The target, an archaeal ribbon-helix-helix protein containing a CopG domain: MSEIKFIGARLGPETSKMLEDTAREEKIDKSTALKELIIFGRQKILEKRAVELYRDGRISTDKAAEMLSTTVTEVMRLFVSAGIKSEETLEEYSEGLKLLLKA

The starting nanobody, numbered sequentially along its chain: QVQLVESGGGLVQPGGSLRLSCAASGFGLGSAIMGWYRQAPGKQRELVARFIGADDPYYADSVKGRFTISGDNAKNTVYLQMNSLKPEDTAVYYCNALRFIGFLSPERTHYWGQGTQVTVSS

The site was largely helical. On the target, Phe40 offered an aromatic surface, with Glu26, Lys35, Glu36, Lys44 and Glu74 supplying charges across the site. The nanobody met Phe40 with Ile33 from CDR1 and with Leu98, Phe100 and Arg108 from CDR3. Its CDR2 lay along target Thr32, Lys35 and Glu36, while the tip of CDR3 reached target Leu78 and Ser81. All structures and changes in binding described here were computed, and none was checked by experiment. Each mutant was built on the incumbent, the best design up to that point, and compared with it.

The first mutant was Phe27Trp, in CDR1, where the phenylalanine only grazed target Thr70, Thr71 and Glu74. It was predicted to diminish binding. The mutant could not be placed reliably on the target, so one can only suspect that the larger indole was hard to accommodate.

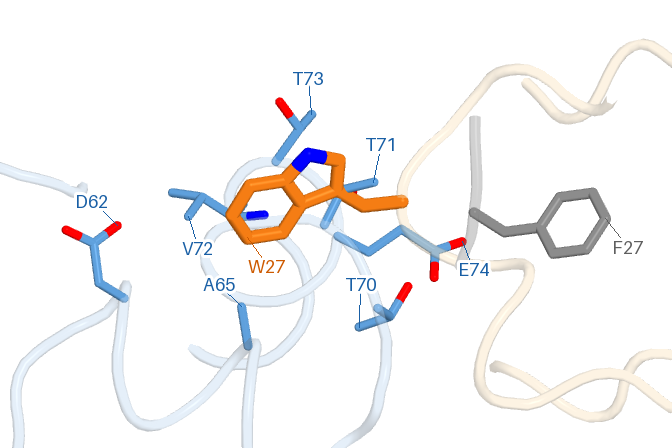
Phe27Trp laid onto the earlier design's pose near target Thr70, Thr71 and Glu74, with the old side chain gray, the new one orange and target residues blue. Dashes in these pictures mark polar contacts in a single prediction; the text goes by what most predictions agree on, which may be fewer bonds.

Arg99Met changed a CDR3 residue that formed a salt bridge with target Glu74. Computed binding went down, and no dependable pose emerged. Methionine is long and flexible like arginine but uncharged, so the loss of the ion pair was the likely cost.

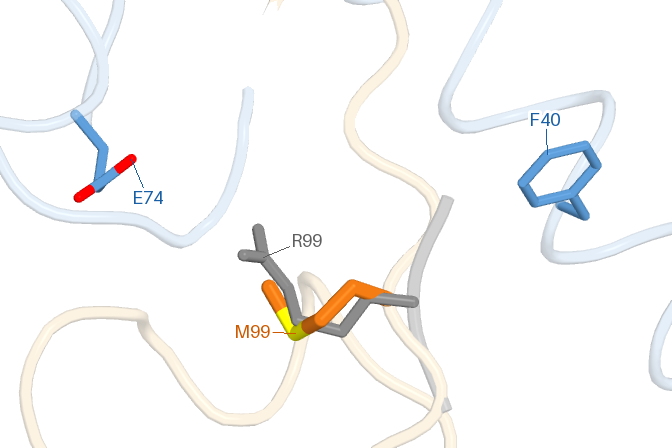
Arg99Met with target Phe40 and Glu74.

Phe27Leu put a smaller, aliphatic side chain where the ring brushed target Thr70, Thr71 and Glu74. This was computed to be unfavorable, again with the binding mode unresolved. Since both a larger and a smaller residue fared worse, the shape of phenylalanine may have mattered, perhaps in supporting CDR1.

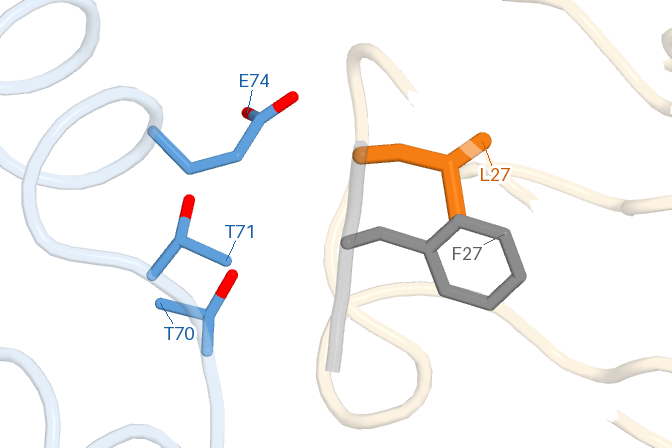
Phe27Leu beside target Thr70, Thr71 and Glu74.

Phe103Lys + Leu104Gln made the tip of CDR3 polar. Phe103 had rested against target Glu47 and Leu78, and Leu104 against Ser81. Predicted binding hardly moved. Lys103 only skimmed target Lys44 and Gln104 only skimmed Ser81; the nanobody's Gly102 lost its backbone hydrogen bond to Lys44, while Ile33 picked up target Ile39. Either the tip contributed little or the new packing offset the losses.

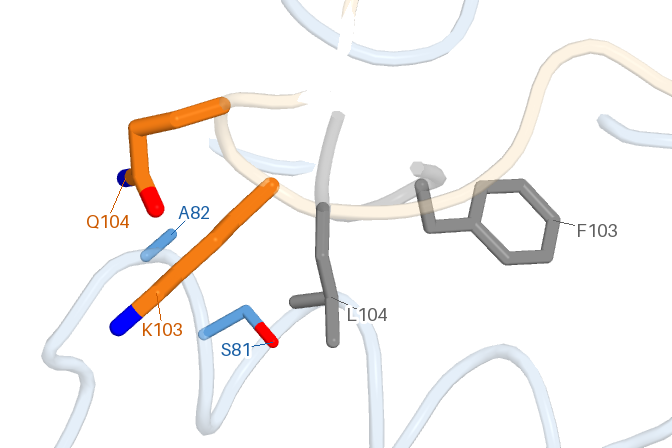
Phe103Lys + Leu104Gln near target Ser81 and Ala82, with the old binder laid onto the new pose.

Tyr58Val + Phe103Tyr combined a change in CDR2, where Tyr58 lay on target Thr32, with another at the ring touching target Glu47 and Leu78. The modelled interface was about as good as before. Val58 still reached Thr32, and Tyr103 settled against Leu78 and Ala82, apparently trading one contact for a comparable one.

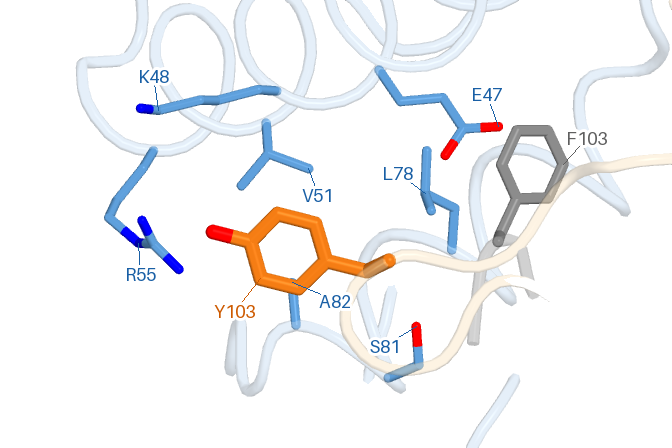
Phe103Tyr among target Glu47, Val51, Leu78, Ser81 and Ala82.

In Gly30Val + Arg99Gln, the CDR1 glycine had made glancing contact with target Gln43 and Ser69, and the arginine had paired with target Glu74. The pair was predicted to diminish binding and gave no trustworthy pose. Losing the charge at 99 could account for this, as with methionine, though a branched residue in place of glycine might also have strained CDR1.

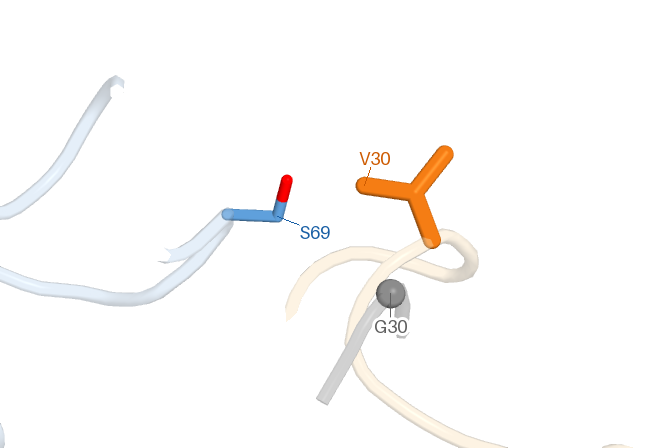
Gly30Val next to target Ser69.

Phe100Tyr added a hydroxyl to the CDR3 ring that lay against target Phe40 and Lys44. It was computed to be neutral. Tyr100 stayed on Phe40 and made a backbone hydrogen bond to Lys44, while the one from the nanobody's Gly102 disappeared. The preserved aromatic contact probably explained the tolerance.

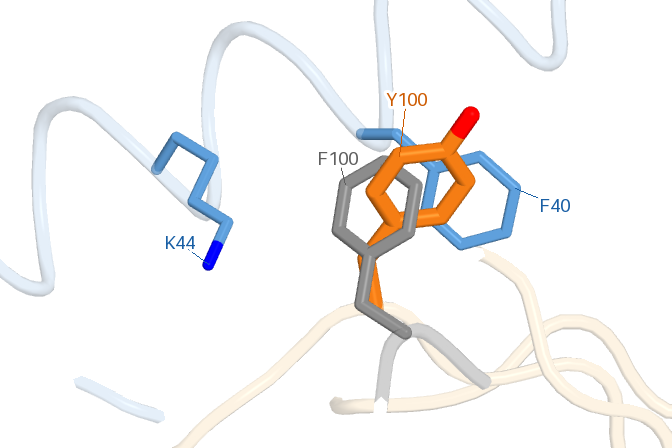
Phe100Tyr against target Phe40 and Lys44.

Ser105Gln lengthened a CDR3 residue that had only a marginal contact with target Lys44. Computed binding stayed level. Gln105 found no lasting partner, as might be expected at the rim of an interface. Elsewhere in the nanobody, Ile52 gained target Thr32 and Gly102 lost its hydrogen bond to Lys44.

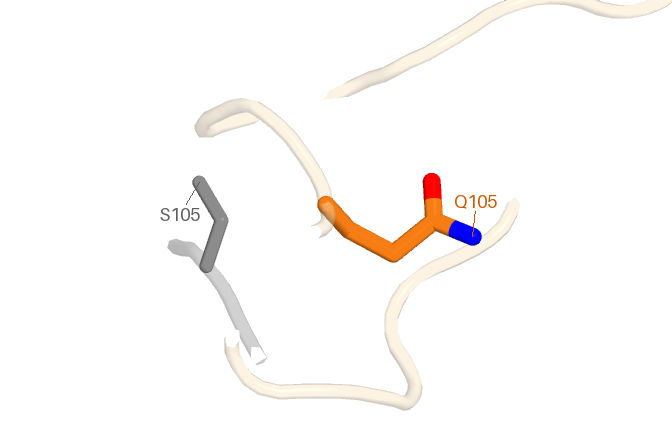
Ser105Gln, with the old binder laid onto the new pose and no target residue near enough to draw.

Ile52Glu introduced an acid into CDR2, where the isoleucine leaned on target Glu36. The modelled interface deteriorated sharply, and no credible pose remained. The substitution presumably both removed hydrophobic packing and set one carboxylate against another.

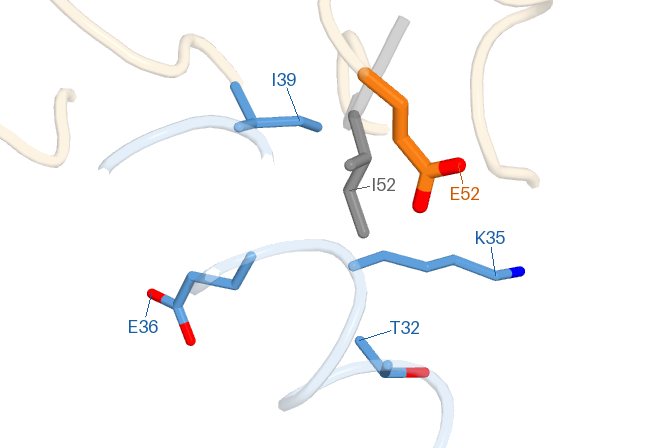
Ile52Glu facing target Thr32, Lys35, Glu36 and Ile39.

Ile52Leu + Phe103Tyr altered the same neighbor of target Glu36, together with the ring on target Glu47 and Leu78. The combination was predicted to boost binding and became the incumbent. Leu52 spread across target Lys35, Glu36 and Ile39, Tyr103 rested on Ala82, and the nanobody's Leu104 left Ser81. Broader nonpolar packing by leucine was a plausible cause, since Tyr103 had brought no gain alongside Val58, but neither substitution was tested alone.

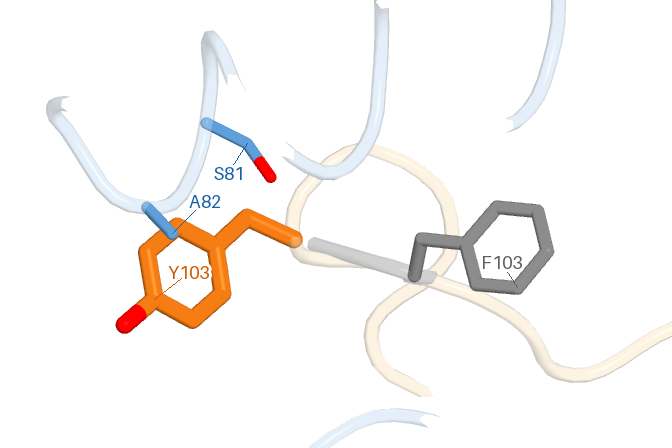
Phe103Tyr near target Ser81 and Ala82, with the old binder laid onto the new pose.

Tyr58Val was then made by itself on the new incumbent, in which the tyrosine touched target Ile28 and Thr32. There was no appreciable change in computed binding, and Tyr58 stayed. Valine kept only Thr32, and the nanobody's Arg108 came off target Phe40. The ring at 58 seemed to add little.

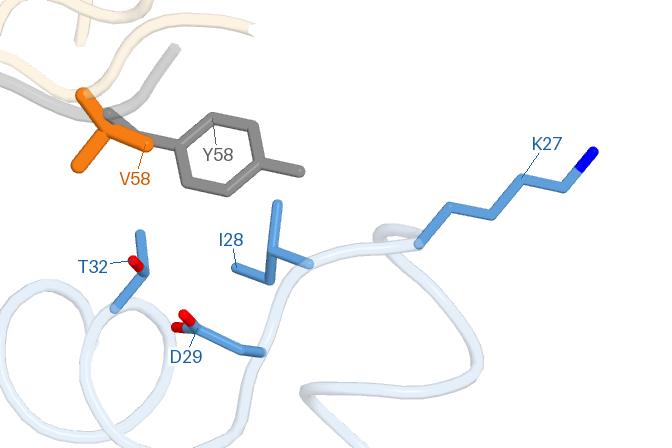
Tyr58Val beside target Lys27, Ile28, Asp29 and Thr32.

Leu29Arg placed a charge in CDR1, at a residue just within reach of target Ser69. It was computed to be unfavorable. Arginine made the same faint contact, and the nanobody's Asp55 lost its packing against target Lys35. The contacts explained little; the leucine may have helped to hold its own loop in shape.

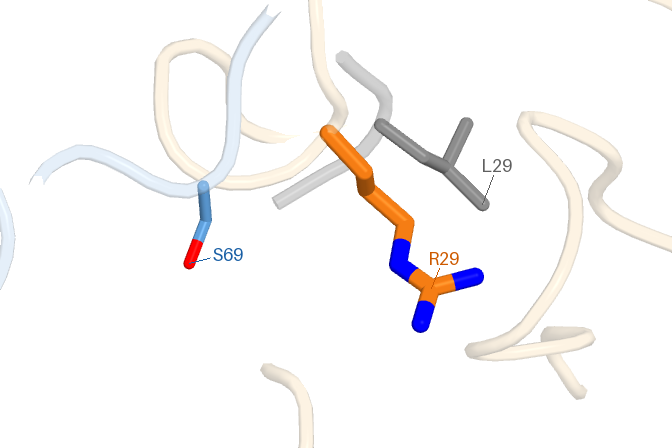
Leu29Arg near target Ser69.

Arg108Leu replaced a CDR3 residue that formed salt bridges with target Glu25 and Glu26 and also lay on Phe40. Computed binding went up, and this mutant took over as the incumbent. Leu108 kept the Phe40 contact, and the nanobody's Phe100 gained a backbone hydrogen bond to target Lys44. Exposed salt bridges often yield little once the cost of shedding water is paid, and a compact hydrophobic residue probably suited Phe40 better.

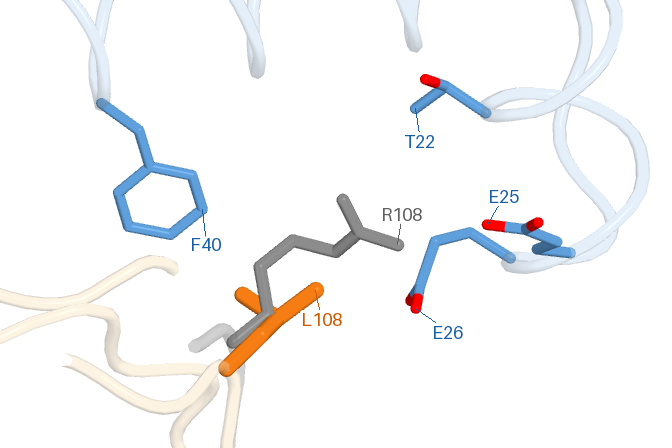
Arg108Leu among target Thr22, Glu25, Glu26 and Phe40.

Tyr58Met + Phe100Asn removed two aromatic rings. Tyr58 now touched target Asp29 and Thr32, while Phe100 sat on target Phe40 and Lys44 and hydrogen-bonded to the latter through the backbone. The modelled interface deteriorated. Met58 lay against Ile28 and Thr32; Asn100 kept its neighbors but not the hydrogen bond, and the nanobody's Pro106 lost Lys44. Suspicion fell on position 100, as 58 had tolerated valine.

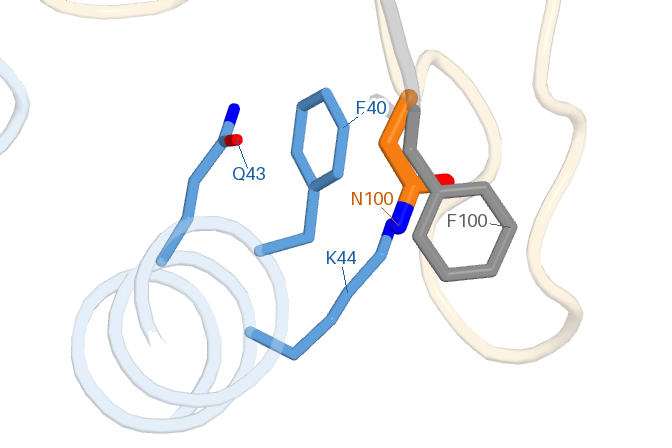
Phe100Asn with target Phe40, Gln43 and Lys44.

Phe100Asn alone isolated the change at the ring on target Phe40 and Lys44. It too was predicted to diminish binding. Asn100 retained both contacts and the backbone hydrogen bond; in the rest of the nanobody, Phe27 gained target Glu74 and Pro106 again lost Lys44. Given that tyrosine had been tolerated, a small amide was probably a poor substitute for an aromatic face against Phe40.

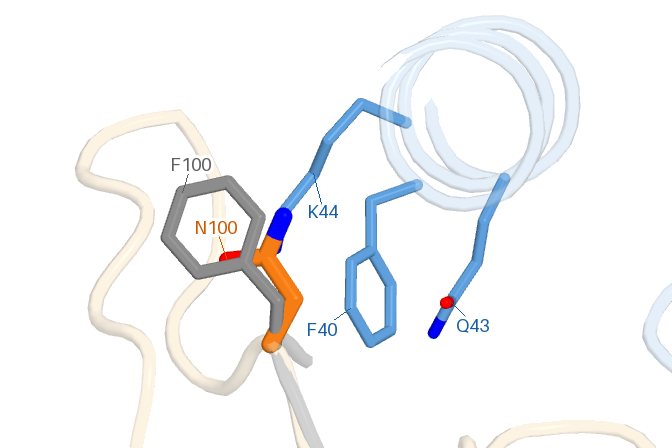
The single substitution Phe100Asn beside target Phe40, Gln43 and Lys44.

Phe27Ile put a β-branched residue at the CDR1 position bordering target Thr70, Thr71 and Glu74. Computed binding went down. Ile27 grazed Thr70 and Glu74, and the CDR3 contacts shifted: Arg99 gained a salt bridge to target Glu47, Tyr103 gained packing on Lys48 and a backbone hydrogen bond to Ser81, and Phe100 lost its bond to Lys44. The added contacts did not compensate, consistent with Phe27 helping to position the loops.

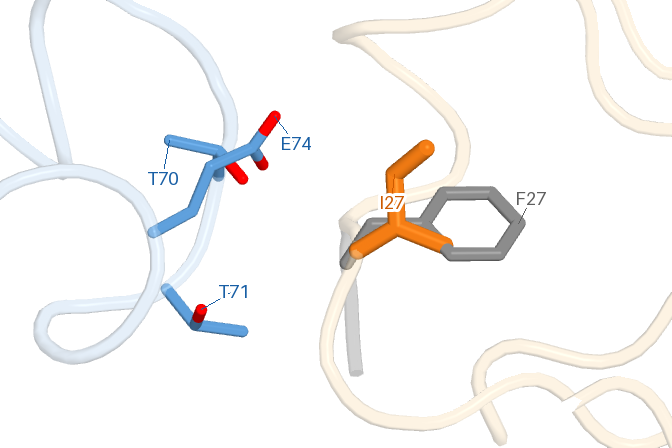
Phe27Ile next to target Thr70, Thr71 and Glu74.

Arg50Lys kept the positive charge at a CDR2 residue that bridged target Glu26 and Glu36 and also packed against Glu36. The modelled interface improved, making this the new incumbent. Lys50 paired with Glu36 alone and still lay against it. The nanobody's Asp56 recovered its packing and salt bridge with target Lys35, Leu108 gained Glu26, and Tyr58 let go of Thr32. The slimmer lysine may have let its neighbors settle more closely while preserving the useful ion pair.

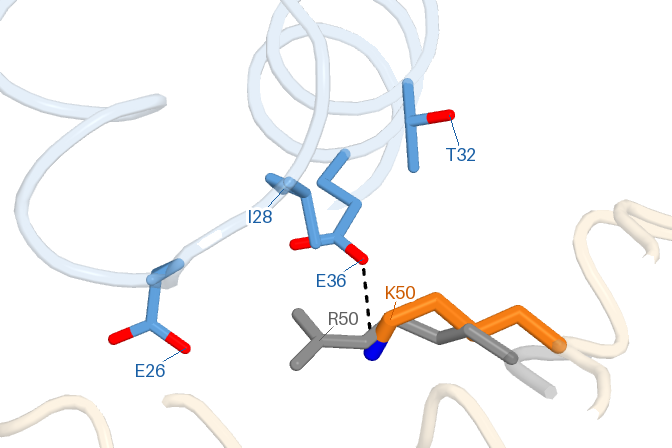
Arg50Lys among target Glu26, Ile28, Thr32 and Glu36.

Ile101Pro changed a CDR3 residue that only lightly touched target Lys44. The substitution was computed to be unfavorable. Pro101 held no steady contact, the nanobody's Phe100 lost its backbone hydrogen bond to Lys44, and Leu108 parted from target Glu26. Proline restricts the backbone and lacks an amide hydrogen, so it may have distorted the loop.

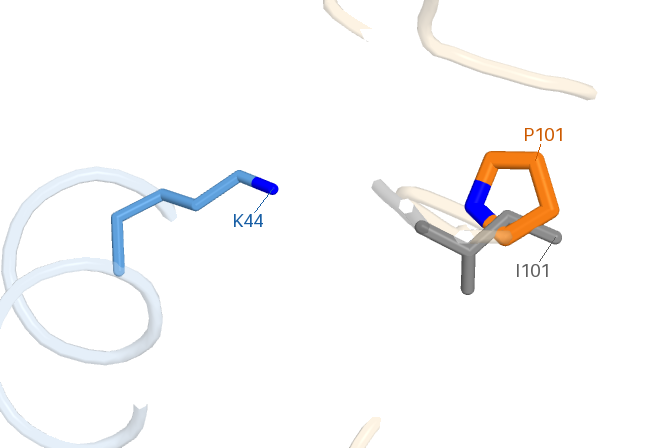
Ile101Pro near target Lys44.

Phe100Asn + Ile101Pro replaced both the ring anchored on target Phe40 and Lys44 and its neighbor at the edge of Lys44. Together they were predicted to diminish binding. Asn100 kept the packing and backbone bond and added a further hydrogen bond to Lys44, but Pro101 had no stable partner and the nanobody's Leu108 again lost target Glu26. Each substitution had been unfavorable alone, and the extra polar contact evidently did not rescue them.

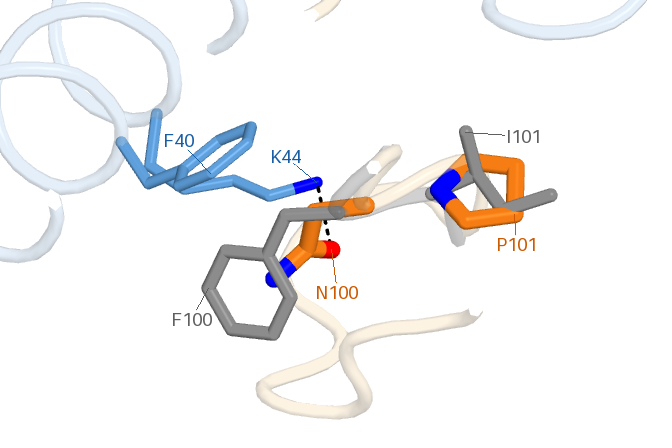
Phe100Asn + Ile101Pro with target Phe40 and Lys44.

The best design overall carried Arg50Lys + Ile52Leu + Phe103Tyr + Arg108Leu. Its predicted binding was far better than that of the starting nanobody, although the modelled interface was only moderately certain.

Its sequence: QVQLVESGGGLVQPGGSLRLSCAASGFGLGSAIMGWYRQAPGKQRELVAKFLGADDPYYADSVKGRFTISGDNAKNTVYLQMNSLKPEDTAVYYCNALRFIGYLSPELTHYWGQGTQVTVSS

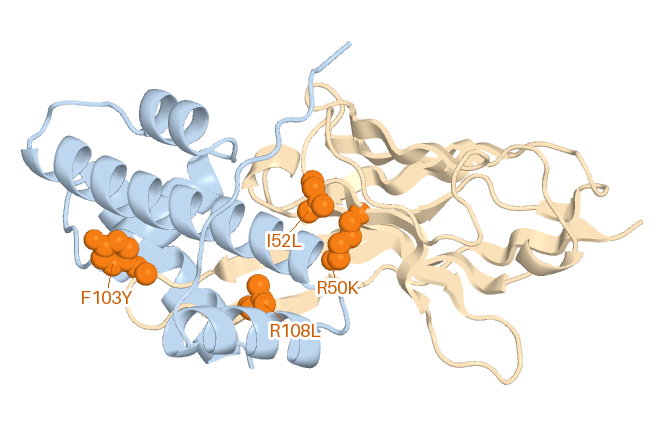
The final complex, with the target pale blue, the binder pale orange and the side chains that differ from the start as orange spheres.

Taken together, the predictions favored a hydrophobic cover over target Phe40, supplied by the nanobody's Ile33, Leu98, Phe100 and Leu108. Position 100 did best with an aromatic ring, and 108 did better with leucine than with arginine, despite the salt bridges given up. Around that center they favored selected ion pairs: nanobody Lys50 with target Glu36, Arg99 with Glu74, and Asp56 with Lys35, though Asp56 was never varied. Position 52 suited an aliphatic residue beside target Lys35 and Glu36, and 27 preferred phenylalanine to every replacement tried. Tyr103 ended up against target Val51, Leu78, Ser81 and Ala82, but its own contribution was never isolated, and binder positions 58, 104 and 105 appeared permissive.

The changes to avoid in the binder, on these predictions, were an acid at 52 facing target Glu36, loss of the charge at 99, a small polar residue at 100, proline at 101 and arginine at 29. Residues that scarcely touched the target were not necessarily free to change, probably because some of them shaped the loops that did.